User: The target is a CdiI immunity protein domain-containing protein from Enterobacterales: MQKFNLLDQLIFGYFNQDYDLINDGEESMEGIIKLYKNRFMDWMLKDLIDEVDDFITAYGDGVEDEFEKRYGHDFSPELWETTALEFLMTVRRIASEK
The starting binder is a nanobody: QLQLVESGGGLVQAGGSLRLSCTASGSTLNMGWFRQGPGKEREFVASILRKGGRTYYADSVKGRFTISRDNAKNTLYLQMNSLKSEDTAVYYCAASEKPRRIGYFQHWGKGTRVTVSS

Predicted starting complex, target first:
């Protein structure tokens, strides 16, 4: 079962409860996303953007609930003073930047 | 290290009111109140997030207690109304400085005692 493997890797691997110890001194949301992005070849960044778009399209108005269902044990956007949708759009934006 | 100092505890008659305060030595993200009654385990009372002021309450205190914070003063409050004998406890201020999970707190005060007499 394939769905959202790159988002899962980002959130479980970089935004878990130890995030402030495992990200080479980066503790900010944007800084951590950039660390993750920098591990990608350019063609893999399209796949990440596609996963963001697919998640948003699949759940629509339910995106906050489904994000919490999938990731809420490890990552709560509220504590980062943001929403799941805003987080996803930030990932998309950073993945799109040169 | 972040320091938390509670105040406002005391002796109060059942049905009365009391306001607890907790001053933090620096900025905090998630703050909350816990309590430990005689012979009981420490239990969650209420918490509040910094942005938007979203609050969470234990069922046992909903409608009677109100949590609030003044971010400019680094101060957390608990307004306790309609107090009952079962509210007798040492009340602890708790805080975290970094996003982790809701209900997780890394820093704790020494507590302030509330005694509700009949």
């Amino acid at each position: 079962m394939q769905k959202f493997n790159l988002l899962d890797q980002l959130i479980f691997g970089y935004f878990n409860q130890d995030y402030d110890l495992i990200n080479d001194g980066e503790e900010s949301m944007e800084g951590i996303i950039k660390l993750y992005k920098n591990r990608f070849m350019d063609w893999m960044l399209k796949d990440l953007i596609d996963e963001v778009d697919d998640f948003i399209t699949a759940y629509g108005d339910g995106v906050e609930d489904e994000f919490e269902k999938r990731y809420g044990h490890d990552f709560s956007p509220e504590l980062w003073e943001t929403t799941a949708l805003e987080f996803l759009m930030t990932v998309r934006r950073i993945a799109s930047e040169k | 290290q972040l320091q938390l100092v509670e105040s406002g505890g005391g002796l109060v008659q059942a049905g009365g009111s009391l306001r607890l305060s907790c001053t933090a030595s620096g900025s905090t993200l998630n703050m909350g109140w816990f309590r430990q009654g005689p012979g009981k385990e420490r239990e969650f009372v209420a918490s509040i997030l910094r942005k938007g002021g979203r609050t969470y309450y234990a069922d046992s205190v909903k409608g009677r207690f109100t949590i609030s914070r003044d971010n400019a003063k680094n101060t957390l409050y608990l307004q306790m109304n309609s107090l009952k004998s079962e509210d007798t406890a040492v009340y602890y201020c708790a805080a975290s400085e970094k996003p982790r999970r809701i209900g997780y707190f890394q820093h704790w005060g020494k507590g302030t005692r509330v005694t509700v007499s009949s």
What is the site like?

Model: It is rich in acidic and aromatic side chains, with target Y19, D20, G72, H73, E78, L79 and W80 in helices and Q17, E27, S76 and E81 in loops. Every structure and binding effect here is predicted, not measured. Numbering is sequential along each chain, rather than by an antibody scheme. Each trial alters the best binder so far, called the parent.

User: Do Y to N at position 56 and I to Y at position 102 improve binding?

Model: No, predicted binding stays about the same. These positions lie beside the second binding loop, CDR2, and within the third, CDR3. Neither parent nor variant docks convincingly, so contacts cannot be compared. The parent stays.

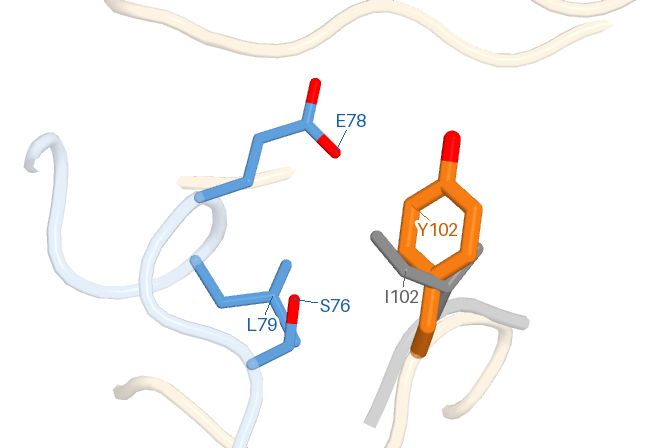
I to Y at position 102 with target S76, E78 and L79; old side chains are gray, new ones orange and target residues blue. Dashes in these pictures mark polar contacts in a single prediction; the text goes by what most predictions agree on, which may be fewer bonds.

User: Would you expect R to Y at position 54 and R to L at position 101 to loosen the binder's hold?

Model: Yes, the predicted hold loosens. CDR2 and CDR3 each lose a positive charge, which may matter against an acidic target, though there is no reliable pose to check.

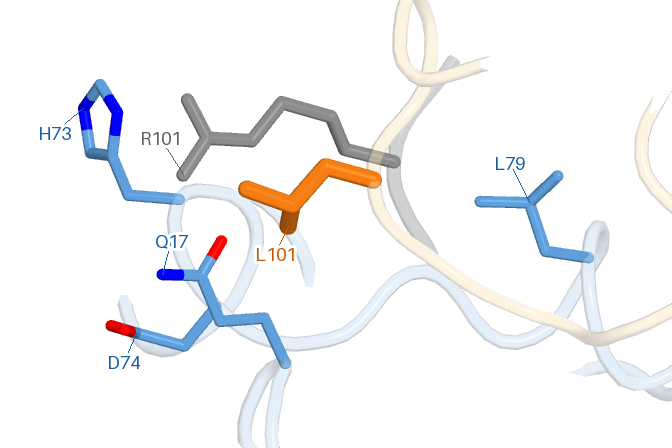
R to L at position 101, with target Q17, H73, D74 and L79.

User: Does binding survive L to F at position 29, K to S at position 98 and R to Y at position 100 intact?

Model: No, it is predicted to weaken. The first loop, CDR1, gains bulk while CDR3 loses two basic side chains. Placement remains uncertain, and no single replacement can be blamed.

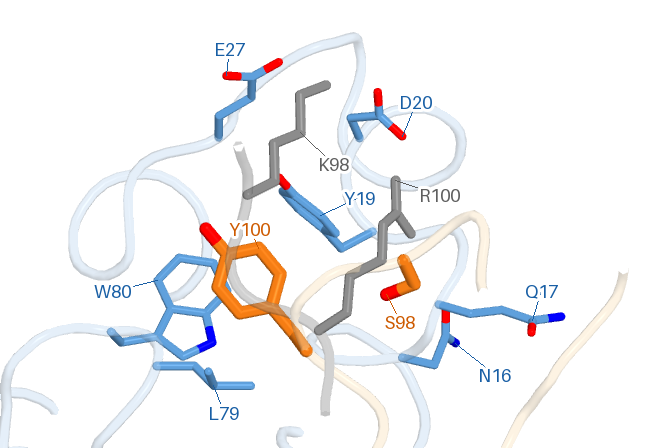
R to Y at position 100 and K to S at position 98, with target Y19, D20 and E27.

User: Do P to T at position 99, R to S at position 100 and R to I at position 101 help?

Model: No, computed binding is worse. CDR3 gives up a stiffening proline and two positive charges, but no dependable contacts show which matters.

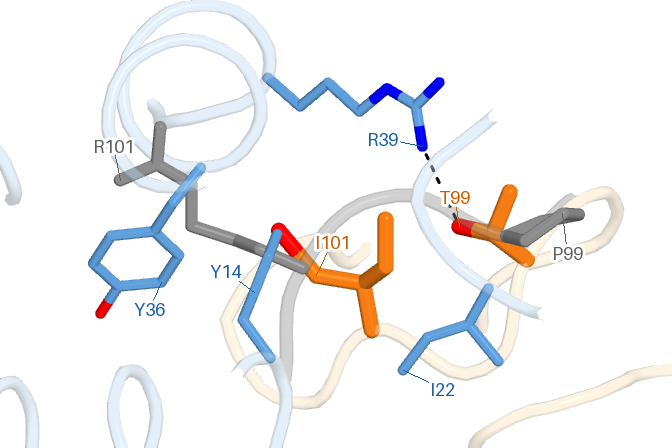
R to I at position 101 and P to T at position 99, with target Y14, I22, Y36 and R39, the old binder overlaid on the new pose.

User: Would K to F at position 98, P to Y at position 99 and R to T at position 100 loosen the hold?

Model: Yes, the modelled hold loosens. Aromatic rings offer more surface to bury, yet this less basic CDR3 still finds no convincing fit.

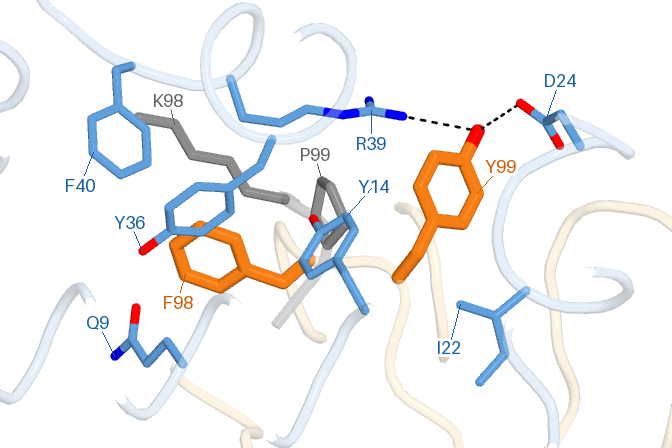
K to F at position 98 and P to Y at position 99, with target Y14, Y36 and F40, the old binder overlaid on the new pose.

User: Does binding survive R to K at position 54?

Model: Yes, predicted binding is about unchanged. CDR2 keeps its charge, the docking stays unresolved, and the replacement is not kept.

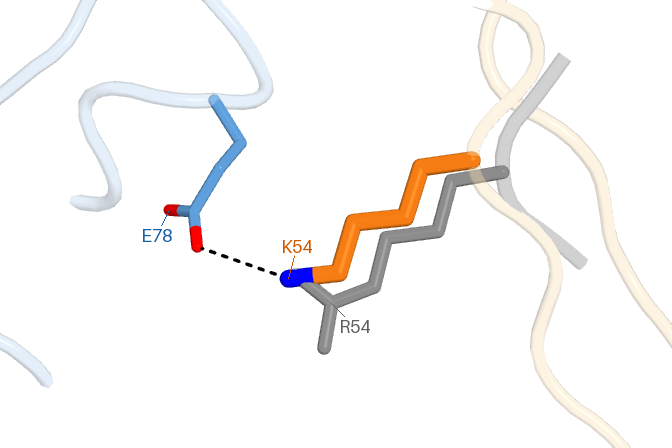
R to K at position 54, with target E78.

User: Do K to E at position 51 and P to E at position 99 make it bind better?

Model: No, it is predicted to bind worse. Acids in CDR2 and CDR3 might repel the acidic target, an inference from charge alone, since neither pose is trustworthy.

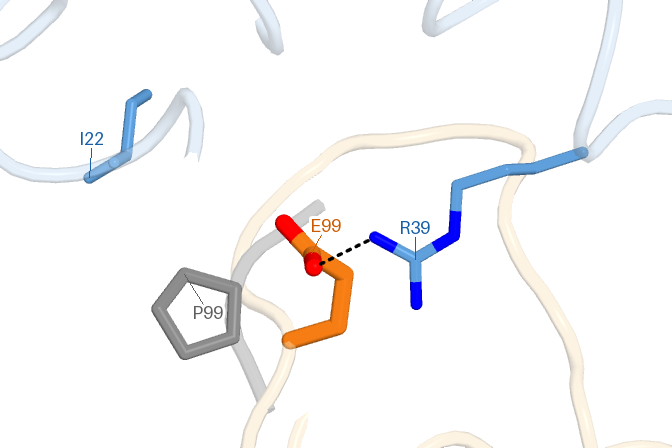
P to E at position 99, with target I22 and R39, the old binder overlaid on the new pose.

User: Would you expect R to K at position 50 and R to I at position 54 to weaken the grip?

Model: Yes, the computed grip weakens. CDR2 trades one positive charge for a hydrophobic side chain, again without a settled pose. The starting design remains the parent.

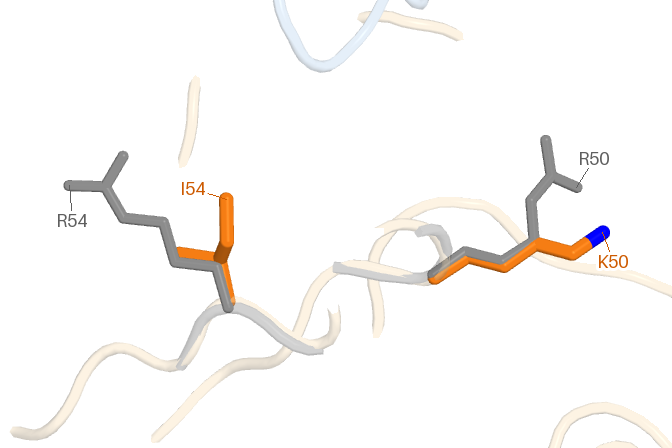
R to I at position 54 and R to K at position 50, the old binder overlaid on the new pose.

User: Does binding withstand R to K at position 54, G to R at position 103 and F to A at position 105?

Model: Yes, and it is predicted to improve, making this the new parent. A credible pose appears, with binder K54 lying against target E78 and forming a salt bridge. R103 and A105 in CDR3 make no lasting target contact. Since K54 alone makes little difference, one or both probably contribute indirectly, perhaps through charge or loop shape.

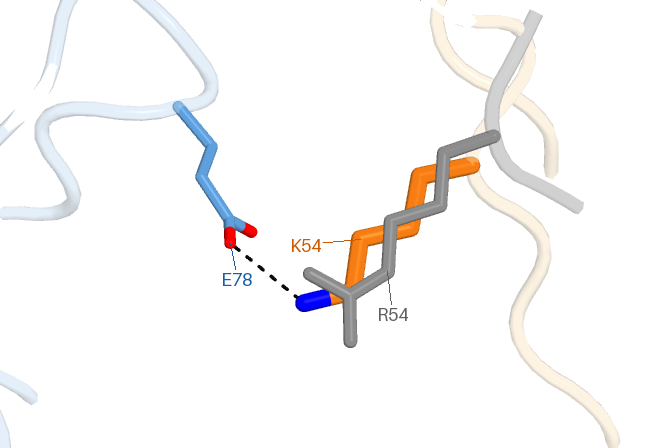
R to K at position 54, with target E78.

User: Does Y to Q at position 104 improve binding?

Model: Yes, predicted binding rises greatly, and Q104 is carried forward. In CDR3, the old tyrosine rests against target Q17 and hydrogen-bonds to it. Glutamine keeps a hydrogen bond without that packing, while binder K51 gains one to the backbone of target E81. The slimmer side chain may let the loops seat better.

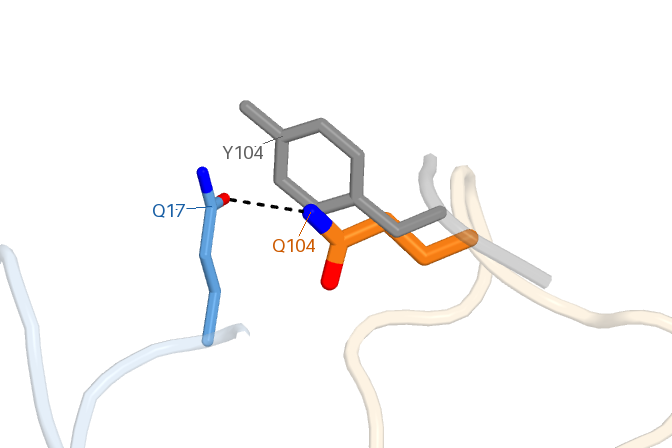
Y to Q at position 104, with target Q17.

User: Would L to N at position 29 loosen the hold?

Model: Yes, the predicted hold loosens sharply, so the parent stays. L29 in CDR1 nestles against target E81, whereas asparagine only grazes target L79 and E81. Binder K51 also loses its bond to the E81 backbone, suggesting that leucine's nonpolar bulk steadies this corner.

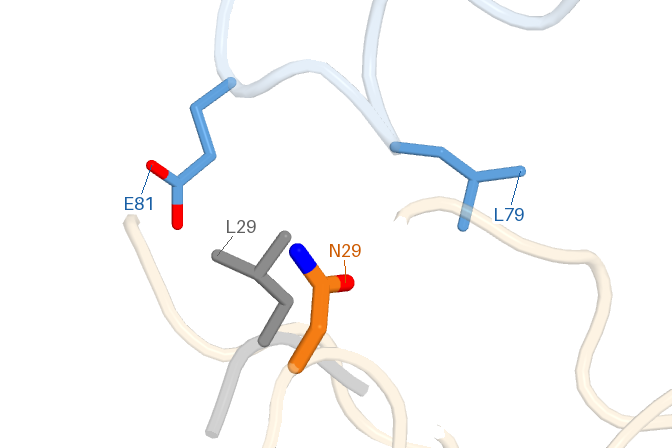
L to N at position 29, with target L79 and E81.

User: Does binding survive E to T at position 97 and Q to E at position 106 intact?

Model: Yes, and computed binding improves, so both enter the parent. Neither CDR3 position touches the target consistently before or after, and net charge is unchanged. The contacts do not explain the gain.

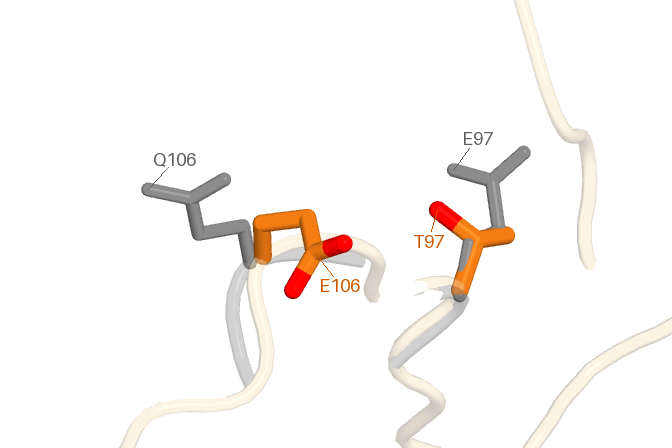
E to T at position 97 and Q to E at position 106.

User: Does R to L at position 100 strengthen binding?

Model: No, predicted binding is far worse. The parent's R100 forms a salt bridge from CDR3 to target D20. Leucine cannot pair with an acid, and the variant has no reliable placement, suggesting that this bridge is an anchor.

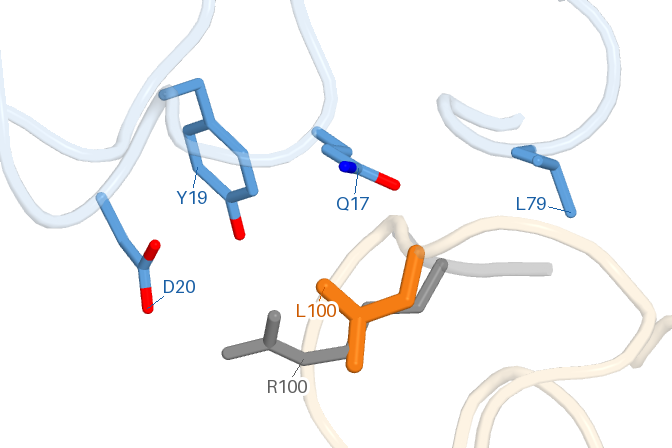
R to L at position 100, with target Q17, Y19, D20 and L79.

User: Would you expect S to N at position 96 and A to F at position 105 to loosen the hold?

Model: Yes, the modelled hold is much looser. Neither CDR3 position engages the target steadily in either design. Elsewhere, binder N30 and I102 now press against target L79, while binder R101 loses its hydrogen bond to the backbone of target G72. The larger side chains may shift the loop, though their effects cannot be separated.

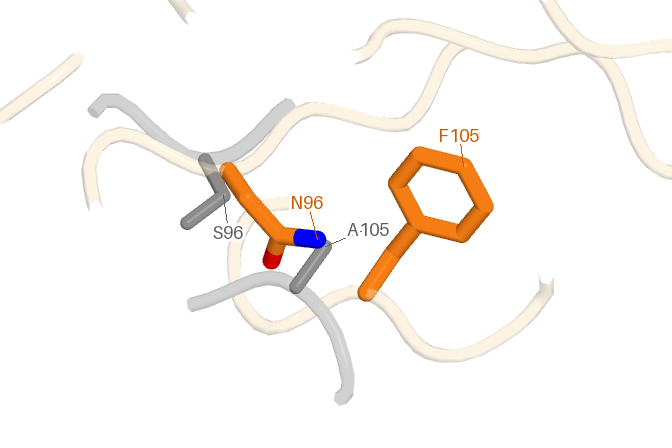
S to N at position 96 and A to F at position 105.

User: Does binding withstand L to I at position 29, N to L at position 30 and Q to Y at position 104?

Model: No, it is predicted to weaken greatly. Binder L30 sits against target L79, which N30 only brushes. However, I29 loses leucine's packing with target E81 and merely skims L79, while Y104 leans on target Q17 without glutamine's hydrogen bond. These losses may outweigh the added packing.

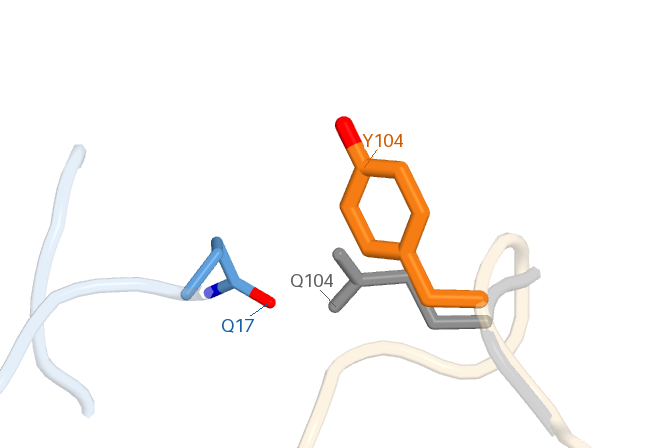
Q to Y at position 104, with target Q17.

User: Do P to S at position 99, R to K at position 100 and R to T at position 101 improve binding?

Model: No, predicted binding falls steeply. The parent's P99 fits against target Y19, L79 and W80, its backbone hydrogen-bonding to Y19, while R100 pairs with target D20 and R101 bonds to the backbone of target G72. The variant no longer docks convincingly, so keeping a positive charge at position 100 is not enough in this combination.

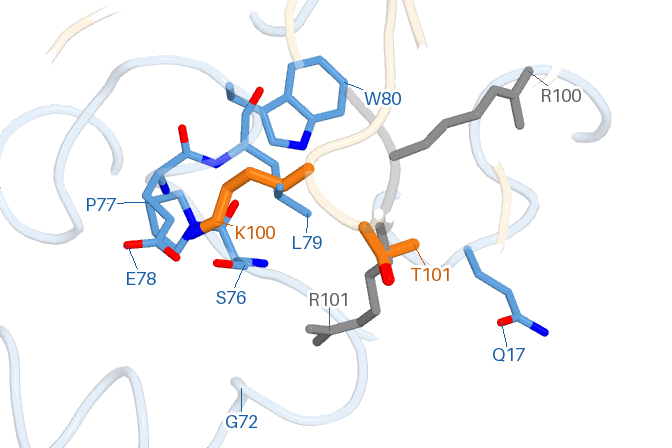
R to T at position 101 and R to K at position 100, with target Q17, G72 and L79, the variant overlaid on the parent's pose.

User: Which design comes out best?

Model: The one carrying K54, T97, R103, Q104, A105 and E106: QLQLVESGGGLVQAGGSLRLSCTASGSTLNMGWFRQGPGKEREFVASILRKGGKTYYADSVKGRFTISRDNAKNTLYLQMNSLKSEDTAVYYCAASTKPRRIRQAEHWGKGTRVTVSS
It is predicted to bind far better than the start, with moderate confidence in its interface.

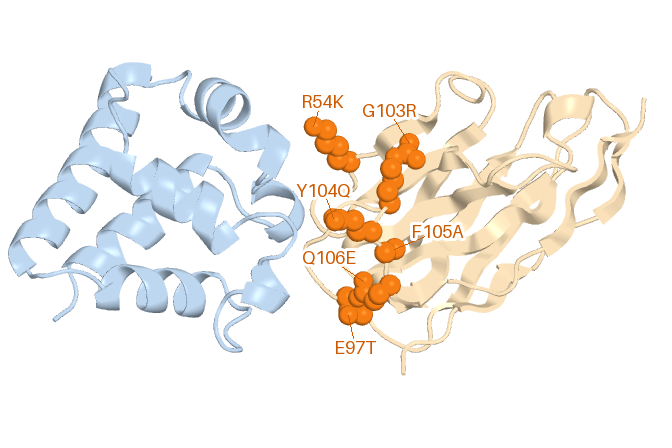
The final complex, with the target pale blue, the binder pale orange and side chains that differ from the start as orange spheres.

User: What does this target want from a binder?

Model: The predictions favor basic side chains facing its acids: binder R50 and K51 at target E81, K54 at E78, K98 at D20 and E27, and R100 at D20. Nonpolar packing comes from binder L29 at target E81, L49 at E78, and P99 at Y19, L79 and W80. Hydrogen bonds join binder Y56 to target E78, R101 to the G72 backbone, and Q104 to Q17.

Single replacements most clearly support leucine at 29, arginine at 100 and glutamine over tyrosine at 104. The predictions disfavor stripping positive charge from CDR2 or CDR3, rewriting positions 99 to 101, and gaining packing against target L79 at the cost of existing hydrogen bonds.